# Antibody Fv variants against a putative Eubacteriales amidoligase

Target, a putative amidoligase or one domain of it: MAIGIQDQYFGTEIEMTGITRQRAAEKVAELFGTRAVCDGGYYGIWSVTDQEGKKWKFMYDGSIYTERRERGRMVPAGREYSTEMVSPKLSYGEMGKLQEVVRCLRHHGAKVNASCG

Starting Fv: VH: QVQLVQSGAEVKKPGSSVKVSCKASGYTFTDHAINWVRQAPGQGLEWMGWIAIAFSATYYNPKFKGRVTITADKSTSTAYMELSSLRSEDTAVYYCARLSFHSDNNYWGQGTTVTVSS VL: DIVMTQSPDSLAVSLGERATINCRSSQSLQASDGNNFLEWYQQKPGQPPKLLIYKASNRASGVPDRFSGSGSGTDFTLTISSLQAEDVAVYYCFHVYQDPLTFGGGTKVEIK

A model of the two together, with the target as the first chain:
Amino acid sequence: MAIGIQDQYFGTEIEMTGITRQRAAEKVAELFGTRAVCDGGYYGIWSVTDQEGKKWKFMYDGSIYTERRERGRMVPAGREYSTEMVSPKLSYGEMGKLQEVVRCLRHHGAKVNASCG
Amino acid sequence: QVQLVQSGAEVKKPGSSVKVSCKASGYTFTDHAINWVRQAPGQGLEWMGWIAIAFSATYYNPKFKGRVTITADKSTSTAYMELSSLRSEDTAVYYCARLSFHSDNNYWGQGTTVTVSS
Amino acid sequence: DIVMTQSPDSLAVSLGERATINCRSSQSLQASDGNNFLEWYQQKPGQPPKLLIYKASNRASGVPDRFSGSGSGTDFTLTISSLQAEDVAVYYCFHVYQDPLTFGGGTKVEIK
Repeated sequence: MAIGIQDQYFGTEIEMTGITRQRAAEKVAELFGTRAVCDGGYYGIWSVTDQEGKKWKFMYDGSIYTERRERGRMVPAGREYSTEMVSPKLSYGEMGKLQEVVRCLRHHGAKVNASCG
Repeated sequence: QVQLVQSGAEVKKPGSSVKVSCKASGYTFTDHAINWVRQAPGQGLEWMGWIAIAFSATYYNPKFKGRVTITADKSTSTAYMELSSLRSEDTAVYYCARLSFHSDNNYWGQGTTVTVSS
Repeated sequence: DIVMTQSPDSLAVSLGERATINCRSSQSLQASDGNNFLEWYQQKPGQPPKLLIYKASNRASGVPDRFSGSGSGTDFTLTISSLQAEDVAVYYCFHVYQDPLTFGGGTKVEIK
């Protein structure tokens, strides 16, 4: 039996700024109709459960140049605006779900940078 | 100026179905879930289920034994709740709501009265 | 399913006095971050419910500071420190911890 691409899985890491980690997690939770939960601490990881019980994580990434919106302009911002979103293990059939998450985040102010670690 | 506007009151016979609409405005409809809640006369609030609009993903309260169907039309920004096999105890006010769970950004429709009588 | 039990079913309190409403859940509503996914709603006749408290203790915008929520885990309290005439309503606790979401049975608050 041949294994097709629809039988493969992937995870992705998306770097962003422009909104805080907490706000990013909460917007994705609202998109899924679920809850955002933080593991505590100053650099706590925010977790959001999707409809299938999979976890989407929002964590600090010190390599990101942080920005926020102020009166329609991007200005330098604090570390709370440094976010790496780590998706769960996704099938390729779930690419649309990932695209909707990214669209929602961008609509709510996330600036999604090209992948660079 | 988020607003949820529901369809008008309905009178139904036992055994039939009712479909209540909830028109959303003032926000990006696909960014949020819509919940449905009902309240029989003189009774408490009862959560019926929700839909995550972007994915058309639903969860229904098992207490309705599969009689509830929640849908949405993205092109009209309208959510729907259909309750089938109606009984007299389904007489209630039905609400749609956009609920945050993390903040006070909650929005409720005005309610739709459904009366089930022979 | 998480069962929400409110007490009392009704409560008569003199103007300016304290009203205390209790809510117990059949399992913990506390997430791993310590937040409790419990809300309090106020409902007046002919109106949709109005959010008062979210995450057990956070007062919603525009809610007077005489309303406070406390408790954690399975036991929660809504306190109205000095009852006003406009506070006559039915109050509901509501867990938003997991599906299905469930309301308490409600507590009717009246002026004594």

The site combined helical stretches (Glu26–Phe32 and Lys97–His108) with a loop (Gly33–Ala36), the following strand (Val37–Asp39) and nearby Gln51. Numbering is sequential along each chain. Antibody residues are marked VH or VL, and unmarked residues belong to the target.

All structures and binding outcomes here came from a model's predictions, with nothing measured in an assay. Each variant was built on the incumbent, the best design up to that point, and compared with it.

## VH Ala52→Gly and VL Phe37→Arg

Introducing VH Ala52→Gly with VL Phe37→Arg gave far looser predicted binding. The model could not place this variant reliably. VH Ala52 in CDR-H2 had grazed Leu31, Phe32 and Gln51, while VL Phe37 in CDR-L1 had rested against Arg35 and Val37. Replacing that ring with a positive charge beside Arg35 may have caused repulsion, but the glycine could also have contributed.

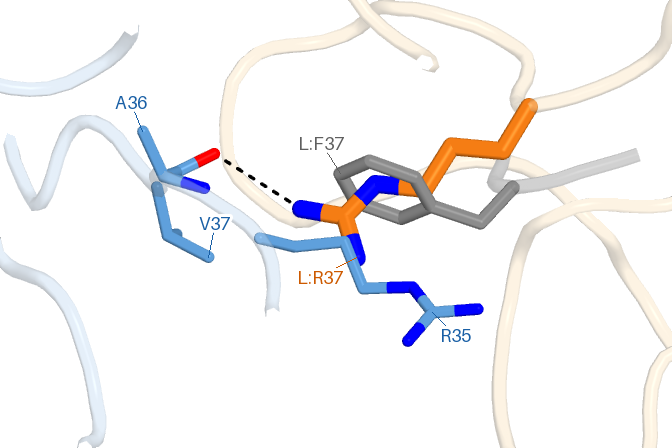
VL Phe37→Arg near Arg35, Ala36 and Val37, with the old side chain gray, the new one orange and target residues blue. In every panel, a dashed line is a polar contact in that particular model; the description keeps to bonds found in a majority of the models.

## VL Tyr97→Phe and VL Leu101→Tyr

Judged against the incumbent, VL Tyr97→Phe with VL Leu101→Tyr improved predicted binding. In CDR-L3, VL Phe97 kept the main-chain hydrogen bond to Arg35 and now also packed against it. VL Leu101 had only brushed Arg35, whereas the tyrosine hydrogen-bonded to the Gly33 backbone. VH Trp50 also gained contact with Phe32. A closer fit around the loop may explain the gain, and both mutations were carried forward.

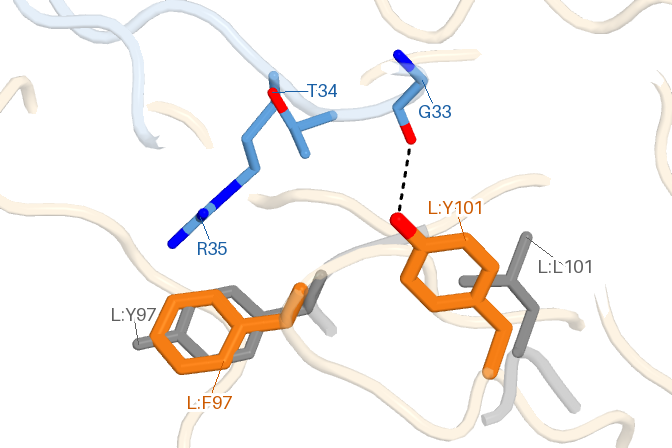
VL Tyr97→Phe and VL Leu101→Tyr beside Gly33, Thr34 and Arg35.

## VH Ala54→Ser

For the VH Ala54→Ser variant, the interface was predicted to bind far worse. This CDR-H2 alanine had packed against Glu100, and serine kept that contact while adding a hydrogen bond. The contacts did not explain the loss, though stripping water from a hydroxyl can cost more than its new bond repays.

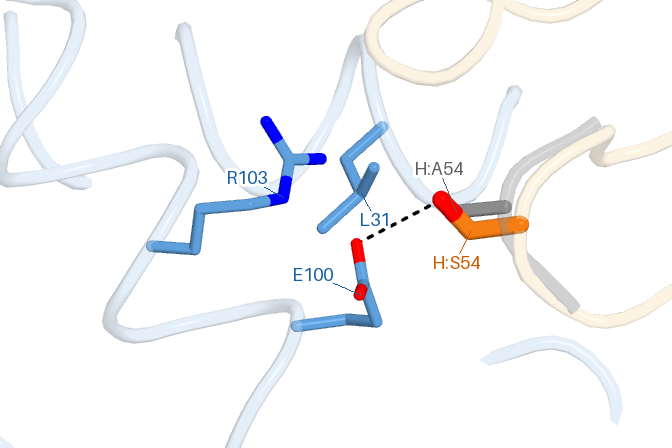
VH Ala54→Ser with Leu31, Glu100 and Arg103.

## VH His32→Tyr

When VH His32→Tyr was introduced, the model predicted tighter binding. Both rings lay against Glu30 from CDR-H1, but the longer tyrosine also hydrogen-bonded to Lys27. That added reach plausibly helped, even though VH Trp50 lost its packing against Phe32. The variant became the incumbent.

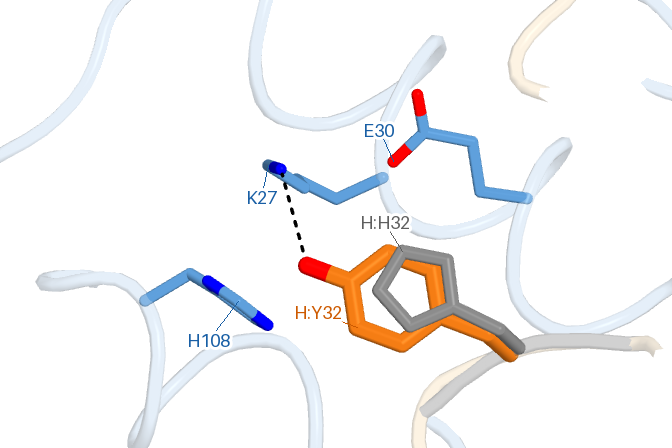
VH His32→Tyr near Lys27, Glu30 and His108.

## VH Asp31→Ser

Relative to the incumbent, VH Asp31→Ser greatly diminished predicted binding. The CDR-H1 aspartate had formed a salt bridge with Arg103, packed against Cys104 and hydrogen-bonded to His107 and His108. The shorter, neutral serine merely skimmed Glu30, Leu31 and the histidines. The likely cost was leaving this patch with nothing in place of those interactions.

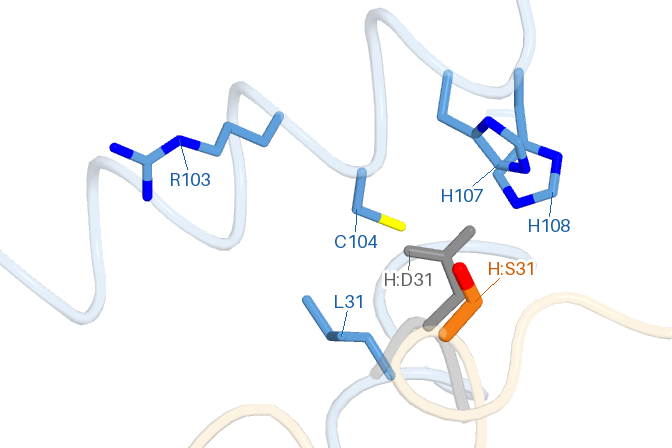
VH Asp31→Ser among Leu31, Arg103, Cys104, His107 and His108.

## VH Ala33→Val

For the VH Ala33→Val variant, modelled binding was about the same. Alanine had made a backbone-to-backbone hydrogen bond with Glu30, and the branched valine packed against Gly33 instead. Contacts of VH Ala52 with Phe32, VL Ser32 with Asp39 and VL Phe37 with Val37 were lost. The new packing may have offset these losses, and alanine was retained.

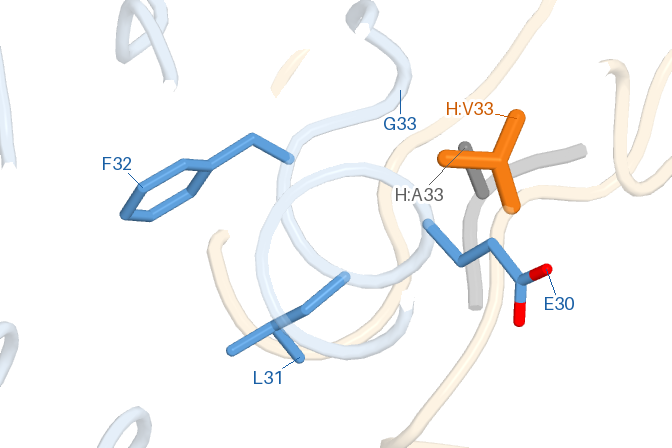
VH Ala33→Val alongside Glu30, Leu31, Phe32 and Gly33.

## VH Tyr32→Arg and VH Ser100→Arg

Introducing VH Tyr32→Arg with VH Ser100→Arg led to far looser predicted binding. No dependable binding geometry emerged. The tyrosine had engaged Lys27 and Glu30, and the CDR-H3 serine had hydrogen-bonded to Glu30. Arginine might seem a natural partner for glutamate, but these long, positive side chains may have crowded each other or repelled Lys27.

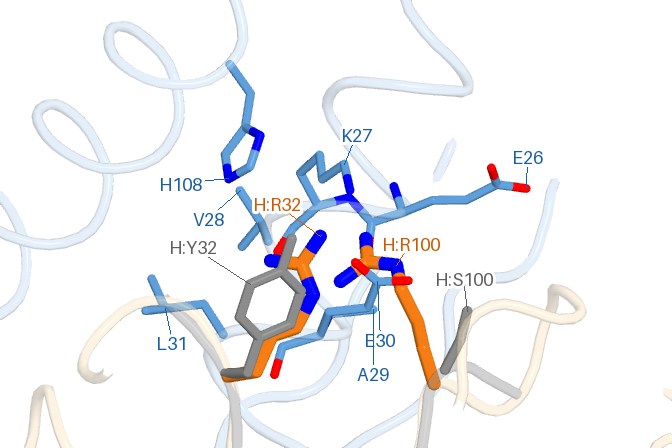
VH Tyr32→Arg and VH Ser100→Arg overlaid on the earlier design's pose, near Glu26, Lys27, Glu30 and His108.

## VH Asp31→Asn and VH Phe101→Tyr

Compared with the incumbent, VH Asp31→Asn with VH Phe101→Tyr sharply reduced predicted binding. The complex was too uncertain for new contacts to be read. Asparagine kept the aspartate's shape but lacked the charge that had paired with Arg103. Tyrosine added a hydroxyl to a CDR-H3 ring that had lightly touched Gly33 and Thr34. Either change could have been responsible.

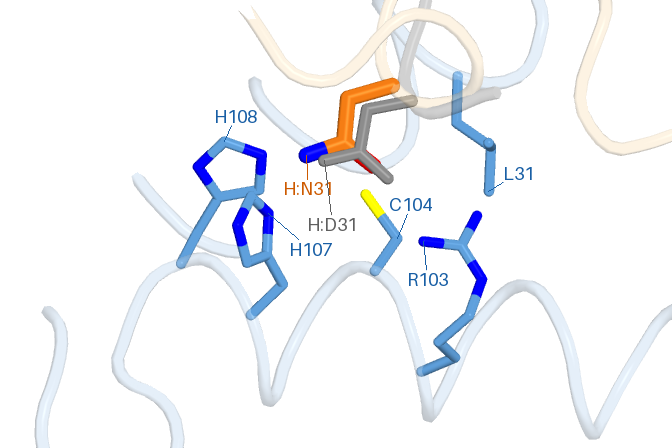
VH Asp31→Asn overlaid on the earlier design's pose, beside Arg103, Cys104, His107 and His108.

## VH Ala33→Gly

For the VH Ala33→Gly variant, the interface was predicted to bind worse. The main-chain bond to Glu30 faded to a marginal contact. VH Trp50 gained packing against Phe32 and Gly33, and VH Tyr59 replaced VH Ala57 against Gln51, while VH Ala52 and VL Phe37 lost packing. Valine had given up the same bond without a penalty, so the missing side chain or glycine's flexibility seemed a likelier cause.

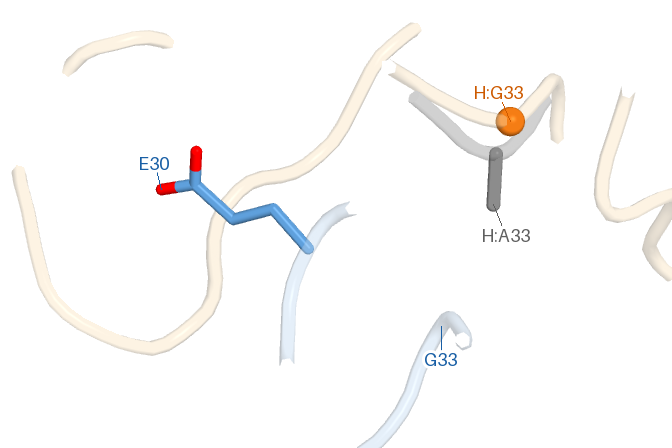
VH Ala33→Gly next to Glu30 and Gly33.

## VH Thr28→Trp and VH Asp31→Gly

With VH Thr28→Trp and VH Asp31→Gly introduced, predicted binding held roughly steady. Glycine gave up the aspartate's interactions and only grazed Glu30 and Leu31. Hydrogen bonds from VH Thr30 to Arg103 and VH Ala33 to Glu30 also disappeared. Yet where VH Thr28 had bonded to and rested against His107, tryptophan spread across Arg103, Cys104 and His107. The large ring probably compensated by covering the vacated patch. Neither mutation was kept.

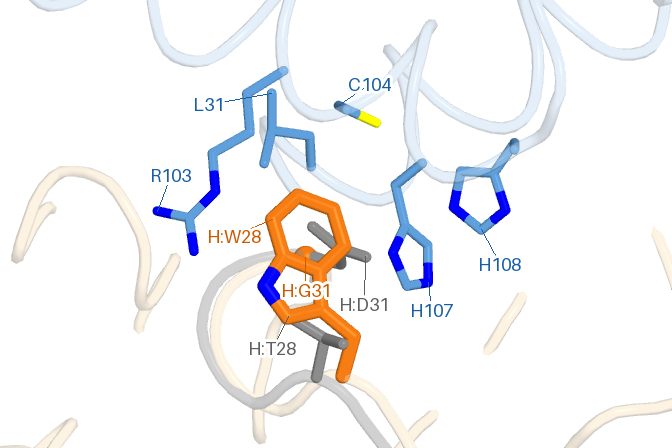
VH Thr28→Trp and VH Asp31→Gly facing Arg103, Cys104, His107 and His108.

## VH His102→Asn and VH Ser103→Thr

Judged against the incumbent, VH His102→Asn with VH Ser103→Thr conferred improved predicted binding. In CDR-H3, asparagine preserved the histidine's packing against Glu26 and Ala36 and its bond to the Ala36 backbone, but no longer leaned on Arg35. Threonine, like serine, stayed peripheral, brushing Glu26 as well as Glu30.

New packing appeared between VH Ser100 and Glu30, VH Phe101 and Thr34, and VH Trp50 and Phe32, although VL Tyr101 lost its bond to Gly33. The gain may have come from CDR-H3 settling more closely as a whole. Both mutations were carried forward.

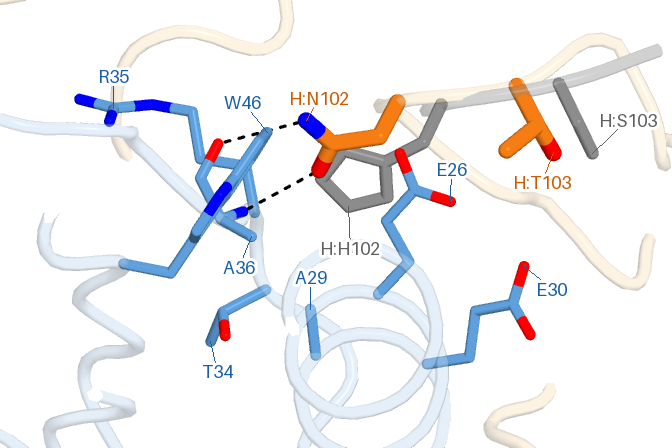
VH His102→Asn and VH Ser103→Thr near Glu26, Glu30, Thr34, Arg35 and Ala36.

## VH Asp31→Phe

For the VH Asp31→Phe variant, the interface was predicted to bind much as before. Phenylalanine traded the salt bridge and histidine hydrogen bonds for packing across Arg103, Cys104 and His107. VH Tyr32 gained a bond to His108, while VH Thr28, VH Ala52 and VH Ala54 lost packing. Aromatic coverage again appeared able to replace charge pairing. The incumbent kept its aspartate.

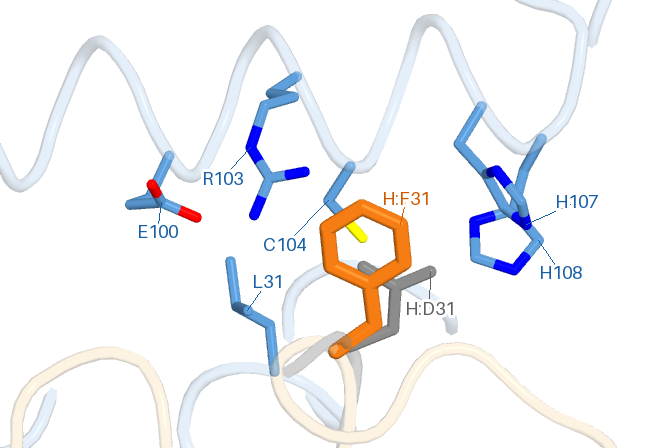
VH Asp31→Phe with Arg103, Cys104, His107 and His108.

## VH Asp31→Phe and VL Ser32→Asn

Introducing VH Asp31→Phe with VL Ser32→Asn left predicted binding about level. The ring covered the same patch as before. In CDR-L1, asparagine lost the serine's hydrogen bond to Asp39 and only skirted the strand, while VL Val96 gained a main-chain bond to Arg35. VH Tyr32 exchanged its Lys27 bond for one to His108. Since phenylalanine alone had also been neutral, the Asp39 bond seemed dispensable here. The incumbent stood.

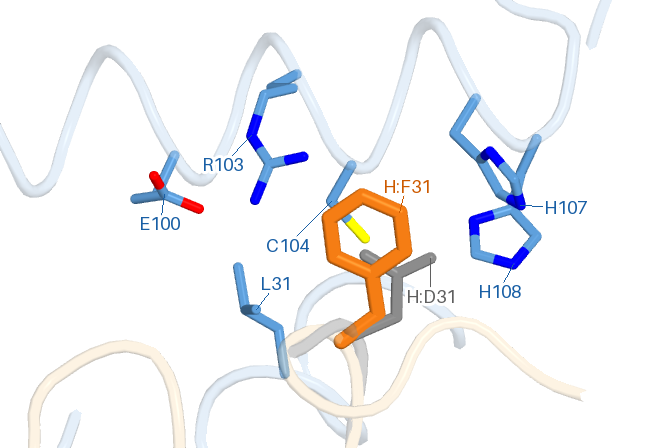
VH Asp31→Phe near Leu31, Arg103, Cys104 and His107.

## VH Thr30→Glu and VH Asp31→Thr

Against the incumbent, VH Thr30→Glu with VH Asp31→Thr diminished predicted binding. VH Thr30 had lightly touched Leu31 and Arg103, but glutamate grazed only Leu31 and formed no replacement salt bridge. VH Thr31 packed against His107 alone. VL Tyr101 regained its Gly33 bond and VH Tyr32 packed against His108, while VH Trp50 and VL Phe97 lost packing. Poor coverage of Arg103 and Cys104 was a plausible cause, though neither mutation was tested separately.

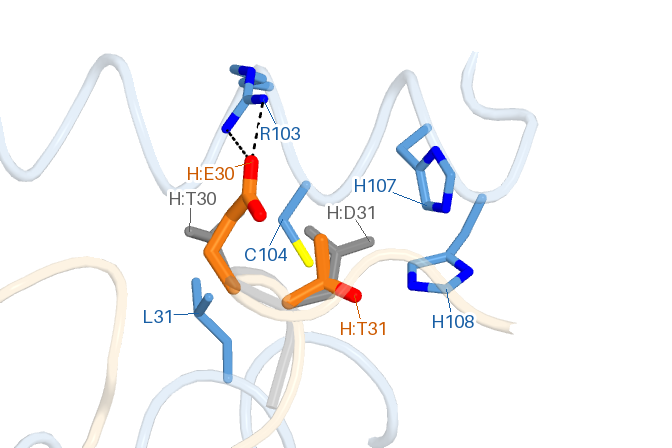
VH Thr30→Glu and VH Asp31→Thr near Leu31, Arg103, Cys104, His107 and His108.

## The final design and what the target wants

The best design carried VH His32→Tyr, VH His102→Asn, VH Ser103→Thr, VL Tyr97→Phe and VL Leu101→Tyr. It was predicted to bind far better than the starting Fv, with a confidently modelled interface.

Final Fv: VH: QVQLVQSGAEVKKPGSSVKVSCKASGYTFTDYAINWVRQAPGQGLEWMGWIAIAFSATYYNPKFKGRVTITADKSTSTAYMELSSLRSEDTAVYYCARLSFNTDNNYWGQGTTVTVSS VL: DIVMTQSPDSLAVSLGERATINCRSSQSLQASDGNNFLEWYQQKPGQPPKLLIYKASNRASGVPDRFSGSGSGTDFTLTISSLQAEDVAVYYCFHVFQDPYTFGGGTKVEIK

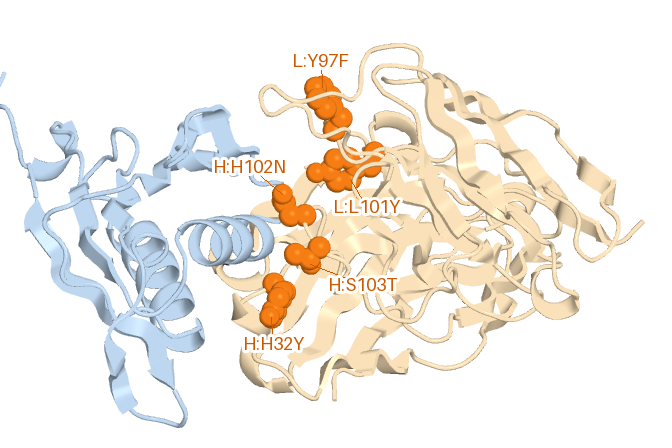
The final complex, with the target pale blue, the Fv pale orange and side chains that differ from the start as orange spheres.

The predictions favored a well-occupied Arg103–Cys104–His107 patch. Aspartate or phenylalanine at VH 31 served, as did tryptophan at VH 28 paired with glycine at VH 31. Around Lys27 and Glu30 they favored tyrosine at VH 32, alanine or valine at VH 33, and a small hydrogen-bonding serine at VH 100. Beside Glu100 they preferred alanine at VH 54, with the untested VH Phe55 covering Leu31, Phe32 and Lys97.

Along the target's loop and strand, the favored design combined aromatic packing from VH Phe101, VL Phe37 and VL Phe97 with hydrogen bonds to the target backbone from VH Asn102 and VL Asp33. Its CDR-H3 and CDR-L3 gains were established only for pairs of mutations.

The predictions argued against small, neutral polar residues at VH 31, glycine at VH 33 and serine at VH 54. Arginines near Glu30 or Arg35 also fared badly, though only double mutants tested them.